A binder for this site has to satisfy two kinds of chemistry at once. The surface, on a Mov34/MPN/PAD-1 family protein from Pseudomonas, sets greasy and aromatic side chains beside glutamate, histidine and asparagine, and covering the first kind risks leaving the second without hydrogen-bond partners.

The target sequence: MQYKTMMTEGGTLVILPTTLINELEKQKQLNPRDMESGGIIIGKRRSSNMEVVAITTPQLKDKRSRCRFDRKEFGHATILGQYWNQSNGEDNYLGEWHTHPEDFPTPSPTDLSTWKAMSSEHGIPLLAVIIGRVKNYYTIVSRSQFYRLKEIA

The starting binder, a nanobody: QVQLQESGGGLVQAGGSLRLTCALSERLPSAFTLGWFRQPPGKEREFVASLTLSSGRTHYTDSVKGRFTISRDNAENTLYLQMNSLKTEDTAVYYCAAKFFGGRFSTSSVDYWGQGTQVTVSS

Here is the predicted structure of the unmutated complex.
């Protein structure tokens, strides 16, 4: 299995299978009419490190537009439950992903406030990924702070 | 699929106490928040209390703060609502609820509902 390894300045590691990265790349907003896409990220926590196992993609009940993806929990929660049960509780929620129509995306003010609130309420580090047209944005949100991830291997 | 089953409702005099129990048919990932809603006679279902599994953080609606306590027993996979100093306005059908990560814990965001248990507070 081929992986991309990413790390924060503080040494937190995130391991992403290249198959999942390729799946995310298929969701890019390359055309003006493409709707914003998104889902959740599922995997294992090893101390402060993360091993990504799966992502979800847009579900039938999700609301979508070119500039908005409004995840409806039922479909995504069911998929998470399946992974959680099959892994005897090891595969769990790690964070979320969505697309931006920019070449080099950065989080919107809404993205930032949402991620801070989730990190604060749940008290665990979250992985947040924005898929752009050329480059992607990867960050860890922990205790209402952001820690950019960069590829190391 | 998880099933939620409430019990412990009944008739109690004002000033009394009651403990509601919600049995979950299976464990949920820590990504969930558990909670209680209630539907008073002739009113909409309203939020009462929540407990986020990953952090243990709790929230309460203002009218029950200091009187109600939400808690859980991980070993028995059970959620509780201890209701003290009950008032007639606490009369309602009480529902156990679970929601997945994100957003406010509202009736539209709930993924799993219980069947409800009647609480009646007499003067």
């Amino acid at each position: 299995m081929q992986y991309k390894t990413m790390m924060t300045e503080g040494g937190t590691l995130v391991i992403l299978p290249t198959t999942l990265i390729n799946e995310l790349e298929k969701q890019k907003q390359l055309n003006p009419r493409d709707m914003e896409s998104g889902g959740i990220i599922i995997g294992k926590r090893r101390s402060s490190n993360m091993e990504v196992v799966a992502i979800t993609t847009p579900q039938l009940k999700d609301k979508r537009s070119r500039c908005r993806f409004d995840r409806k929990e039922f479909g995504h929660a069911t998929i998470l439950g399946q992974y959680w049960n099959q892994s005897n509780g090891e595969d769990n929620y790690l964070g979320e992903w969505h697309t931006h129509p920019e070449d080099f995306p950065t989080p919107s003010p809404t993205d930032l406030s949402t991620w801070k609130a989730m990190s604060s309420e749940h008290g665990i580090p979250l992985l947040a990924v924005i898929i752009g047209r050329v480059k992607n944005y990867y960050t860890i949100v922990s205790r209402s702070q952001f820690y950019r991830l960069k590829e190391i291997a | 699929q998880v099933q939620l089953q409430e019990s412990g409702g009944g008739l109690v005099q004002a000033g009394g106490s009651l403990r509601l129990t919600c049995a979950l048919s299976e464990r949920l990932p820590s990504a969930f928040t558990l909670g209680w809603f209630r539907q008073p006679p002739g009113k909409e279902r309203e939020f009462v209390a929540s407990l986020t599994l990953s952090s243990g953080r709790t929230h309460y609606t203002d009218s029950v703060k200091g009187r109600f306590t939400i808690s859980r027993d991980n070993a028995e996979n059970t959620l509780y609502l201890q209701m003290n100093s009950l008032k007639t306005e606490d009369t309602a059908v009480y529902y156990c609820a679970a929601k997945f990560f994100g957003g406010r814990f509202s009736t539209s965001s709930v993924d799993y509902w219980g069947q409800g248990t009647q609480v009646t507070v007499s003067s």

Residues are numbered sequentially along each chain, not by an antibody scheme. Every structure and binding effect here is computed, not measured. Each trial modifies the working design, meaning the best one so far, and is compared with it.

At the start, the binder's CDR1 loop lies against the target's Leu80, Trp84, Asn92 and Tyr93. CDR2 hydrogen-bonds to the stretch from Ser120 to His122, and CDR3 reaches Ile40, Ala77, Leu80, Tyr93 and His122.

## Trial 1: Positions 29, 59 and 111

Q: Are Pro29 to Arg, His59 to Tyr and Asp111 to Glu, made together, likely to hurt the interaction with the target?

A: Yes, they probably hurt it. Pro29 in CDR1 originally rests against the target's Leu80 and Trp84, His59 in CDR2 hydrogen-bonds to Glu121, and Asp111 in CDR3 only grazes Glu73 and Ala77. The variant cannot be placed reliably on the target, so there are no new contacts to read and no single substitution can be blamed. The starting binder remains the working design.

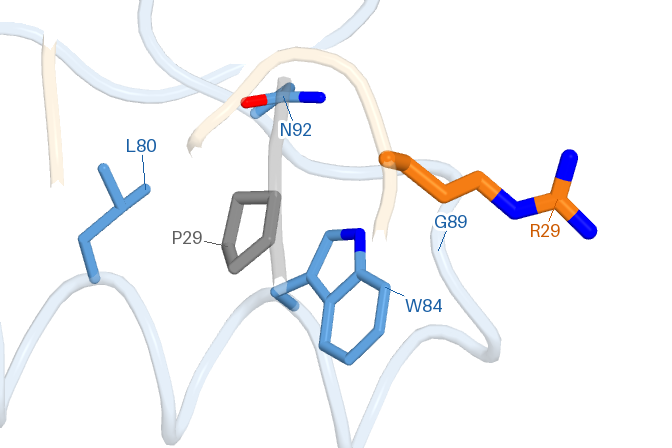
Pro29 to Arg near the target's Leu80, Trp84 and Asn92, with the old side chain in gray, the new one in orange and target residues in blue. The close-ups each come from a single predicted structure, whose polar contacts are dashed; some don't hold up in repeat predictions, and the text doesn't count them.

## Trial 2: Position 52

Q: Does Thr52 to Asp make the association with the target less stable?

A: Yes, it is predicted to become less stable. Thr52 in CDR2 touches the target's Glu121 and His122 and hydrogen-bonds to the glutamate. Aspartate keeps only His122, now with a hydrogen bond. Nearby, the binder's Ser54 stops bonding to His122, and Ser55 switches from the backbone of Glu121 to that of His122. A negative charge beside Glu121 plausibly unsettles the loop. Thr52 stays.

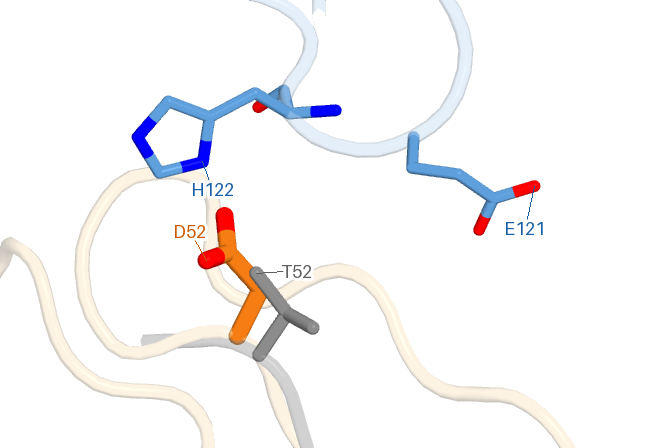
Thr52 to Asp beside the target's Glu121 and His122.

## Trial 3: Position 101

Q: Suppose Phe101 to Ser were introduced. What would happen to binding?

A: Probably little at all. Phe101 in CDR3 lies against the target's Tyr93 and His122, whereas serine merely brushes Arg71, Glu73 and His122. The binder's Asp111 also comes up against the like-charged Glu73. The contacts don't explain why losing a whole ring costs so little, though phenylalanine may be an indifferent fit here. The working design is unchanged.

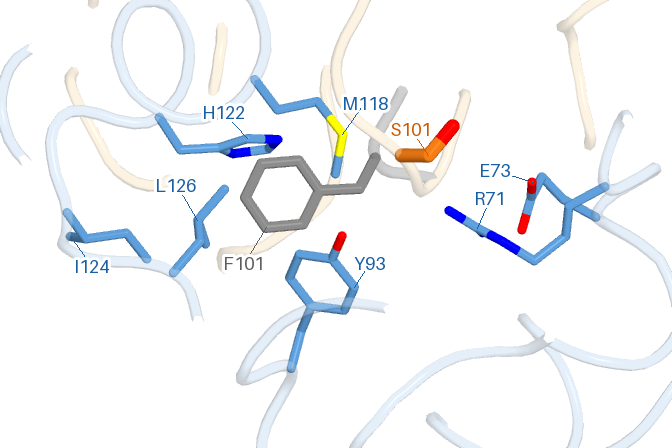
Phe101 to Ser among target residues including Arg71, Glu73, Tyr93 and His122.

## Trial 4: Positions 33, 100 and 101

Q: How do Thr33 to Ser, Phe100 to Glu and Phe101 to His together affect complex formation?

A: It is predicted to be strongly disfavoured. Thr33 in CDR1 hardly reaches the target, but Phe100 in CDR3 sits among the target's Ile40, Ala77, Leu80 and Tyr93, with Phe101 alongside. No dependable bound structure emerges for the variant. Putting a charge in that hydrophobic patch is a reasonable suspect, but the trial does not isolate it. None of the three is kept.

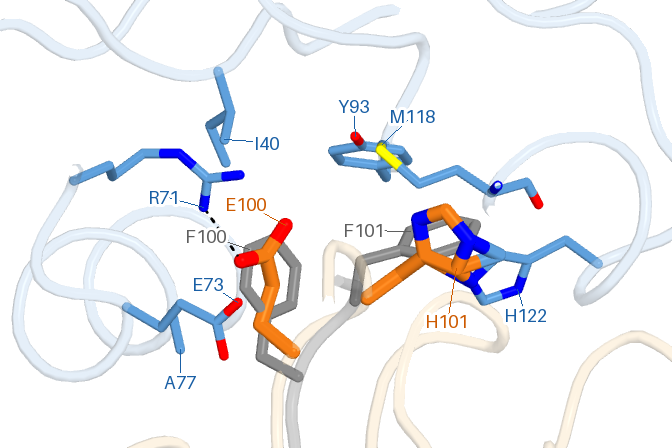
Phe100 to Glu and Phe101 to His, with target residues including Ile40, Ala77, Tyr93 and His122.

## Trial 5: Position 101

Q: Does Phe101 to Met raise, lower or preserve binding?

A: It raises predicted binding. Methionine keeps the contact with the target's Tyr93 and trades His122 for Met118, while the binder's Gly102 gains a backbone hydrogen bond to His122. A flexible hydrophobic chain seems to fit this spot better than a rigid ring, and offers packing that serine cannot. Met101 joins the working design.

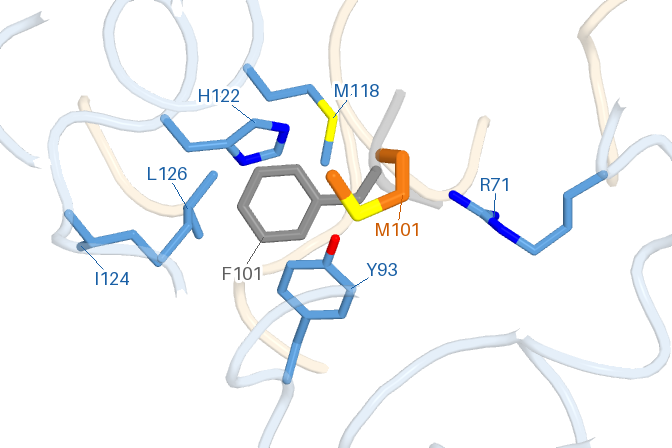
Phe101 to Met near the target's Tyr93, Met118 and His122.

## Trial 6: Position 100

Q: Is Phe100 to Leu likely to hurt the interaction?

A: No, it should actually help. Leucine retains the ring's contacts with the target's Ile40, His76, Ala77, Leu80 and Tyr93, and adds Arg71. Next door, the binder's Met101 now also reaches His122, Ile124 and Leu126, although Gly102 loses its hydrogen bond. The smaller hydrophobic side chain may let both residues settle more snugly. Leu100 is carried forward.

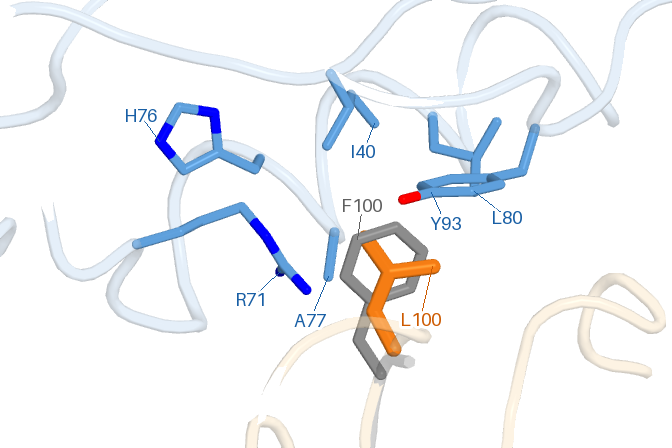
Phe100 to Leu amid the target's Ile40, Arg71, His76, Ala77, Leu80 and Tyr93.

## Trial 7: Position 31

Q: Does Ala31 to Asn destabilize the complex?

A: Yes, the modelled complex becomes much less stable. Ala31 in CDR1 touches the target's Tyr93. Asparagine keeps that contact and adds a hydrogen bond to Asn92, so the contacts don't account for the loss. The larger side chain may crowd the site, or its amide may be costly to pull out of water. Ala31 stays.

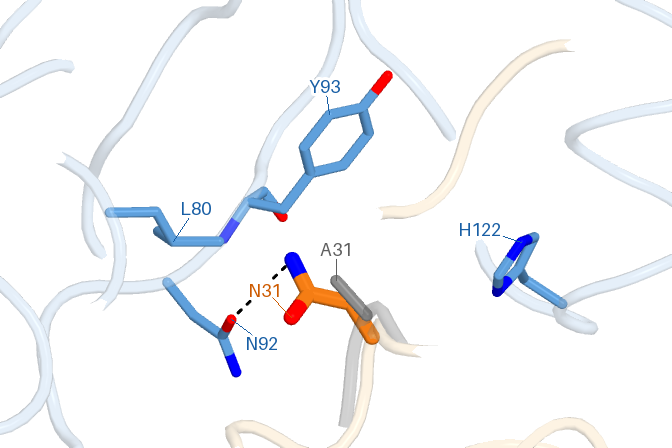
Ala31 to Asn next to the target's Asn92 and Tyr93.

## Trial 8: Position 103

Q: Suppose Gly103 to Ile were introduced. How would binding respond?

A: It would likely improve. Gly103 in CDR3 has no lasting contact with the target, while isoleucine reaches the helix residues Ala117 and Met118. The binder's Gly102 regains its backbone bond to His122. Ser54 loses its bond to the His122 side chain, and Leu100 and Met101 give up His76 and Ile124 respectively, but covering more nonpolar surface apparently outweighs this. Ile103 enters the working design.

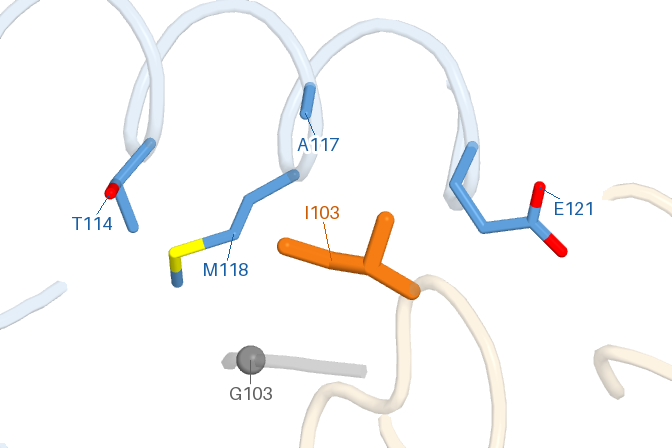
Gly103 to Ile near the target's Ala117 and Met118, with the old binder laid onto the new pose.

## Trial 9: Position 54

Q: What does Ser54 to Phe do to complex formation?

A: It is predicted to disfavour it. Ser54 in CDR2 hydrogen-bonds to the backbone of the target's His122, and phenylalanine exchanges that bond for contact with Ile124. The binder's Thr52 also loses its bond to Glu121, and Ser55 its packing against His122. Despite gains at His59 and Leu100, a small hydroxyl appears more useful here than a ring. Ser54 is retained.

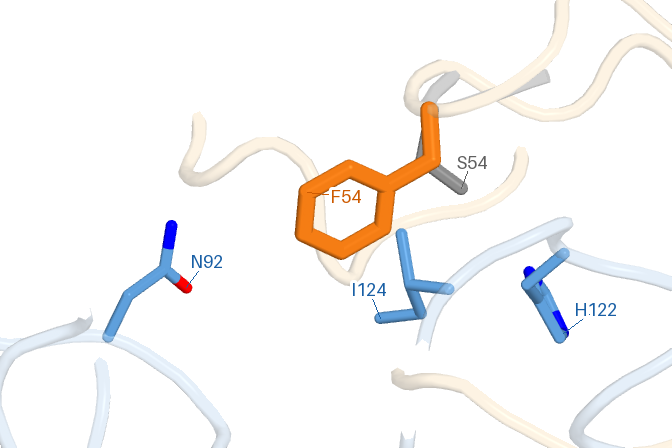
Ser54 to Phe by the target's His122 and Ile124.

## Trial 10: Position 101

Q: Does Met101 to Ser raise, lower or preserve binding?

A: It lowers predicted binding. Methionine nestles among the target's Tyr93, Met118, His122 and Leu126. Serine only skims Arg71, Tyr93 and His122, and the binder's Gly102 loses its backbone bond. Serine roughly matched phenylalanine earlier, which suggests that this position rewards hydrophobic bulk only when the shape fits. Met101 stays.

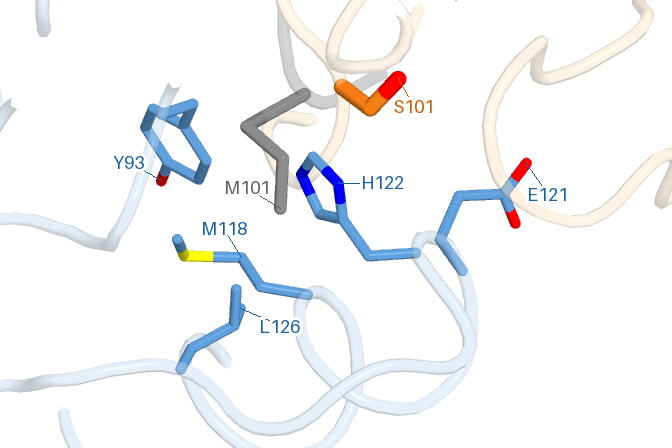
Met101 to Ser, with the target's Tyr93, Met118, His122 and Leu126.

## Trial 11: Positions 33, 52 and 103

Q: Would Thr33 to Ser, Thr52 to Arg and Ile103 to Pro together be likely to hurt the interaction?

A: Yes, they probably hurt it badly. Position 33 stays at the fringe of the target's His122. Arg52 touches Glu121 and His122 but lacks threonine's hydrogen bond, despite a charge opposite to the glutamate's. Pro103 keeps Met118 and swaps Ala117 for Thr114, and the binder's Gly102 loses its bond to His122, although Ser54 gains one. Arginine's bulk or proline's constrained backbone could be responsible, and the trial cannot separate them. All three are dropped.

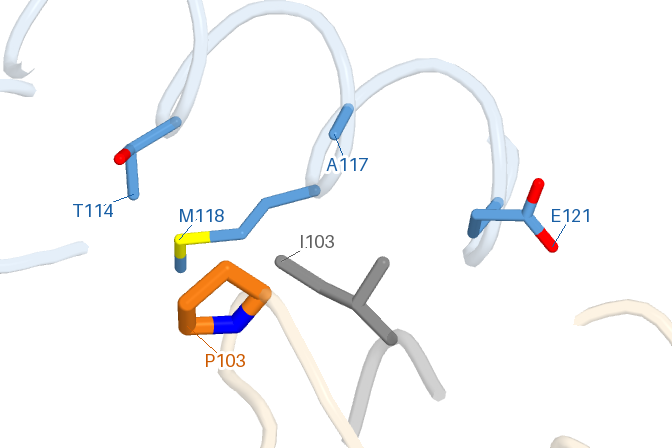
Ile103 to Pro near the target's Thr114, Ala117 and Met118.

## Trial 12: Position 100

Q: Does Leu100 to Ala make the association less stable?

A: Yes, its computed stability falls. Leucine spans the target's Ile40, Ala77 and Leu80, but alanine reaches only Ala77. With phenylalanine also behind leucine, the patch seems to prefer a medium-sized hydrophobic side chain. Leu100 remains.

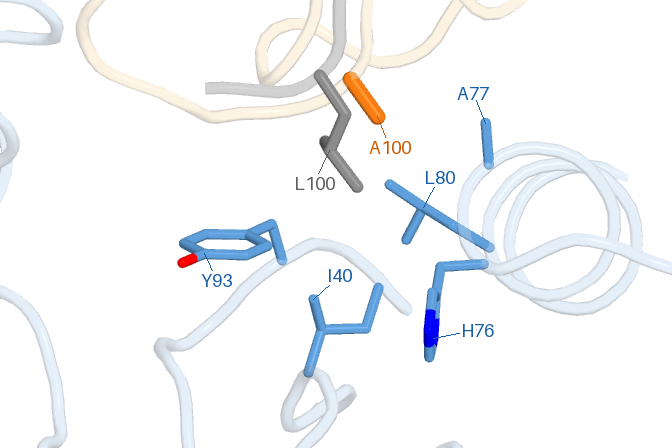
Leu100 to Ala facing the target's Ile40, Ala77 and Leu80.

## Trial 13: Position 32

Q: Suppose the binder carried Phe32 to Ser. What would become of binding?

A: It would probably weaken a great deal. Phe32 in CDR1 leans on the target's Ala77, and serine makes no consistent contact. The binder's Pro29 and Leu100 both lose Leu80, and Arg27 trades packing against Trp84 for a backbone hydrogen bond. Ser30 gains a bond to Asn92 and Met101 reaches Ile40. Such widespread changes suggest that the ring helps hold the loops in position. Phe32 is kept.

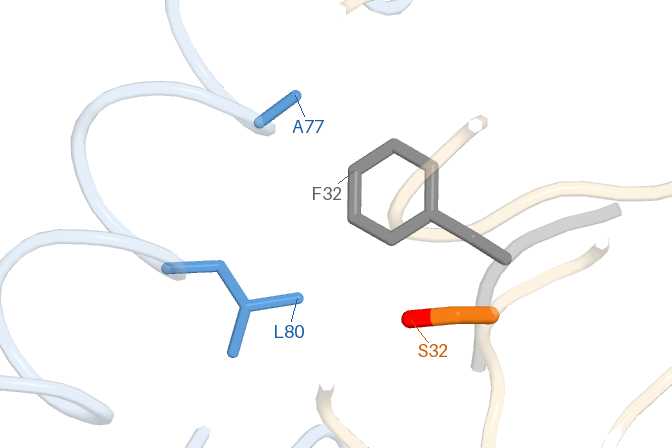
Phe32 to Ser near the target's Ala77 and Leu80.

## Trial 14: Positions 31, 52 and 105

Q: What is the effect of Ala31 to Ser, Thr52 to Ile and Phe105 to Met on complex formation?

A: It is predicted to be favoured. Ser31 keeps alanine's contact with the target's Tyr93 and hydrogen-bonds to Asn92, as asparagine did, but with less bulk. Ile52 gives up the bond to Glu121 while still lying against Glu121 and His122, so that bond appears dispensable. Position 105 in CDR3 has no persistent target contact either way. The binder's Met101 gains a backbone bond to His122, and Ile103 reaches Glu121. The credit cannot be divided, and all three go into the working design.

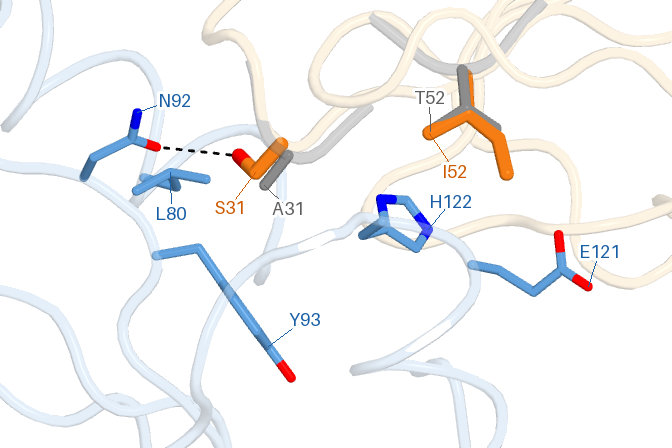
Ala31 to Ser and Thr52 to Ile, with the target's Asn92, Tyr93, Glu121 and His122.

## Trial 15: Position 57

Q: Does Arg57 to Asp raise, lower or preserve binding?

A: It lowers predicted binding sharply. Arg57 in CDR2 lies along the target's Glu121, which aspartate scarcely meets. The binder's Ser55 and His59 lose their hydrogen bonds to Glu121, and Ser55 leaves His122, while Tyr112 gains a bond to Thr78. As at position 52, charge repulsion is a likely explanation. Arg57 stays.

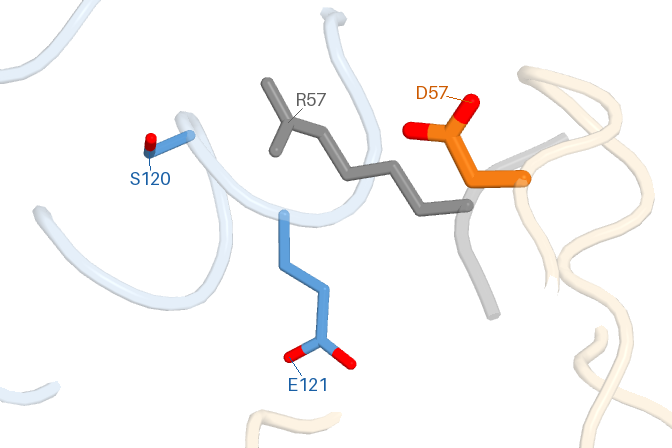
Arg57 to Asp beside the target's Ser120 and Glu121.

## What this target wants

The best design comes from trial 14 and differs from the start by Ser31, Ile52, Leu100, Met101, Ile103 and Met105. It is predicted to bind far better than the starting nanobody, with a confidently modelled interface.

Its sequence: QVQLQESGGGLVQAGGSLRLTCALSERLPSSFTLGWFRQPPGKEREFVASLILSSGRTHYTDSVKGRFTISRDNAENTLYLQMNSLKTEDTAVYYCAAKLMGIRMSTSSVDYWGQGTQVTVSS

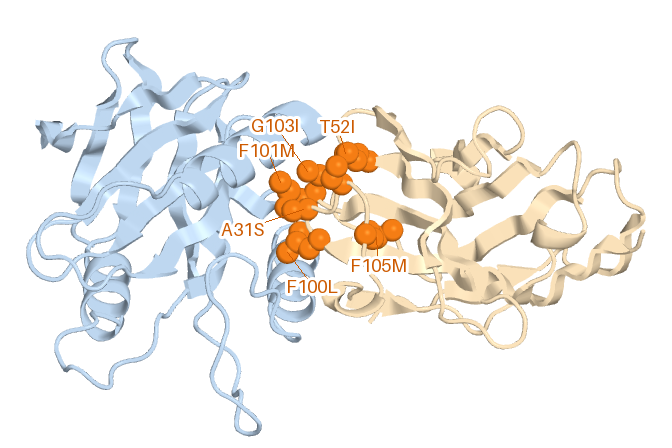
The whole final complex, with the target in pale blue, the binder in pale orange and side chains that differ from the start as orange spheres.

The predictions favor well-fitted aliphatic side chains in CDR3: leucine at 100 for the target's Ile40, Ala77, Leu80 and Tyr93, methionine at 101 for the surface around Tyr93, Met118 and His122, and isoleucine at 103 against the helix bearing Ala117. In CDR1 they favor keeping the ring of Phe32 and a small residue at 31, near Asn92, while Arg27 and Pro29 cover Trp84 in the final model.

Around the target's Glu121 and His122, the favored CDR2 has an uncharged, branched residue at 52, a small hydrogen-bonding one at 54 and arginine at 57, with Ser55 and His59 supplying further hydrogen bonds. The predictions argue against acidic residues near Glu121, asparagine at 31, a ring at 54, and cutting the hydrophobic side chains at 32, 100 or 101 down to small ones.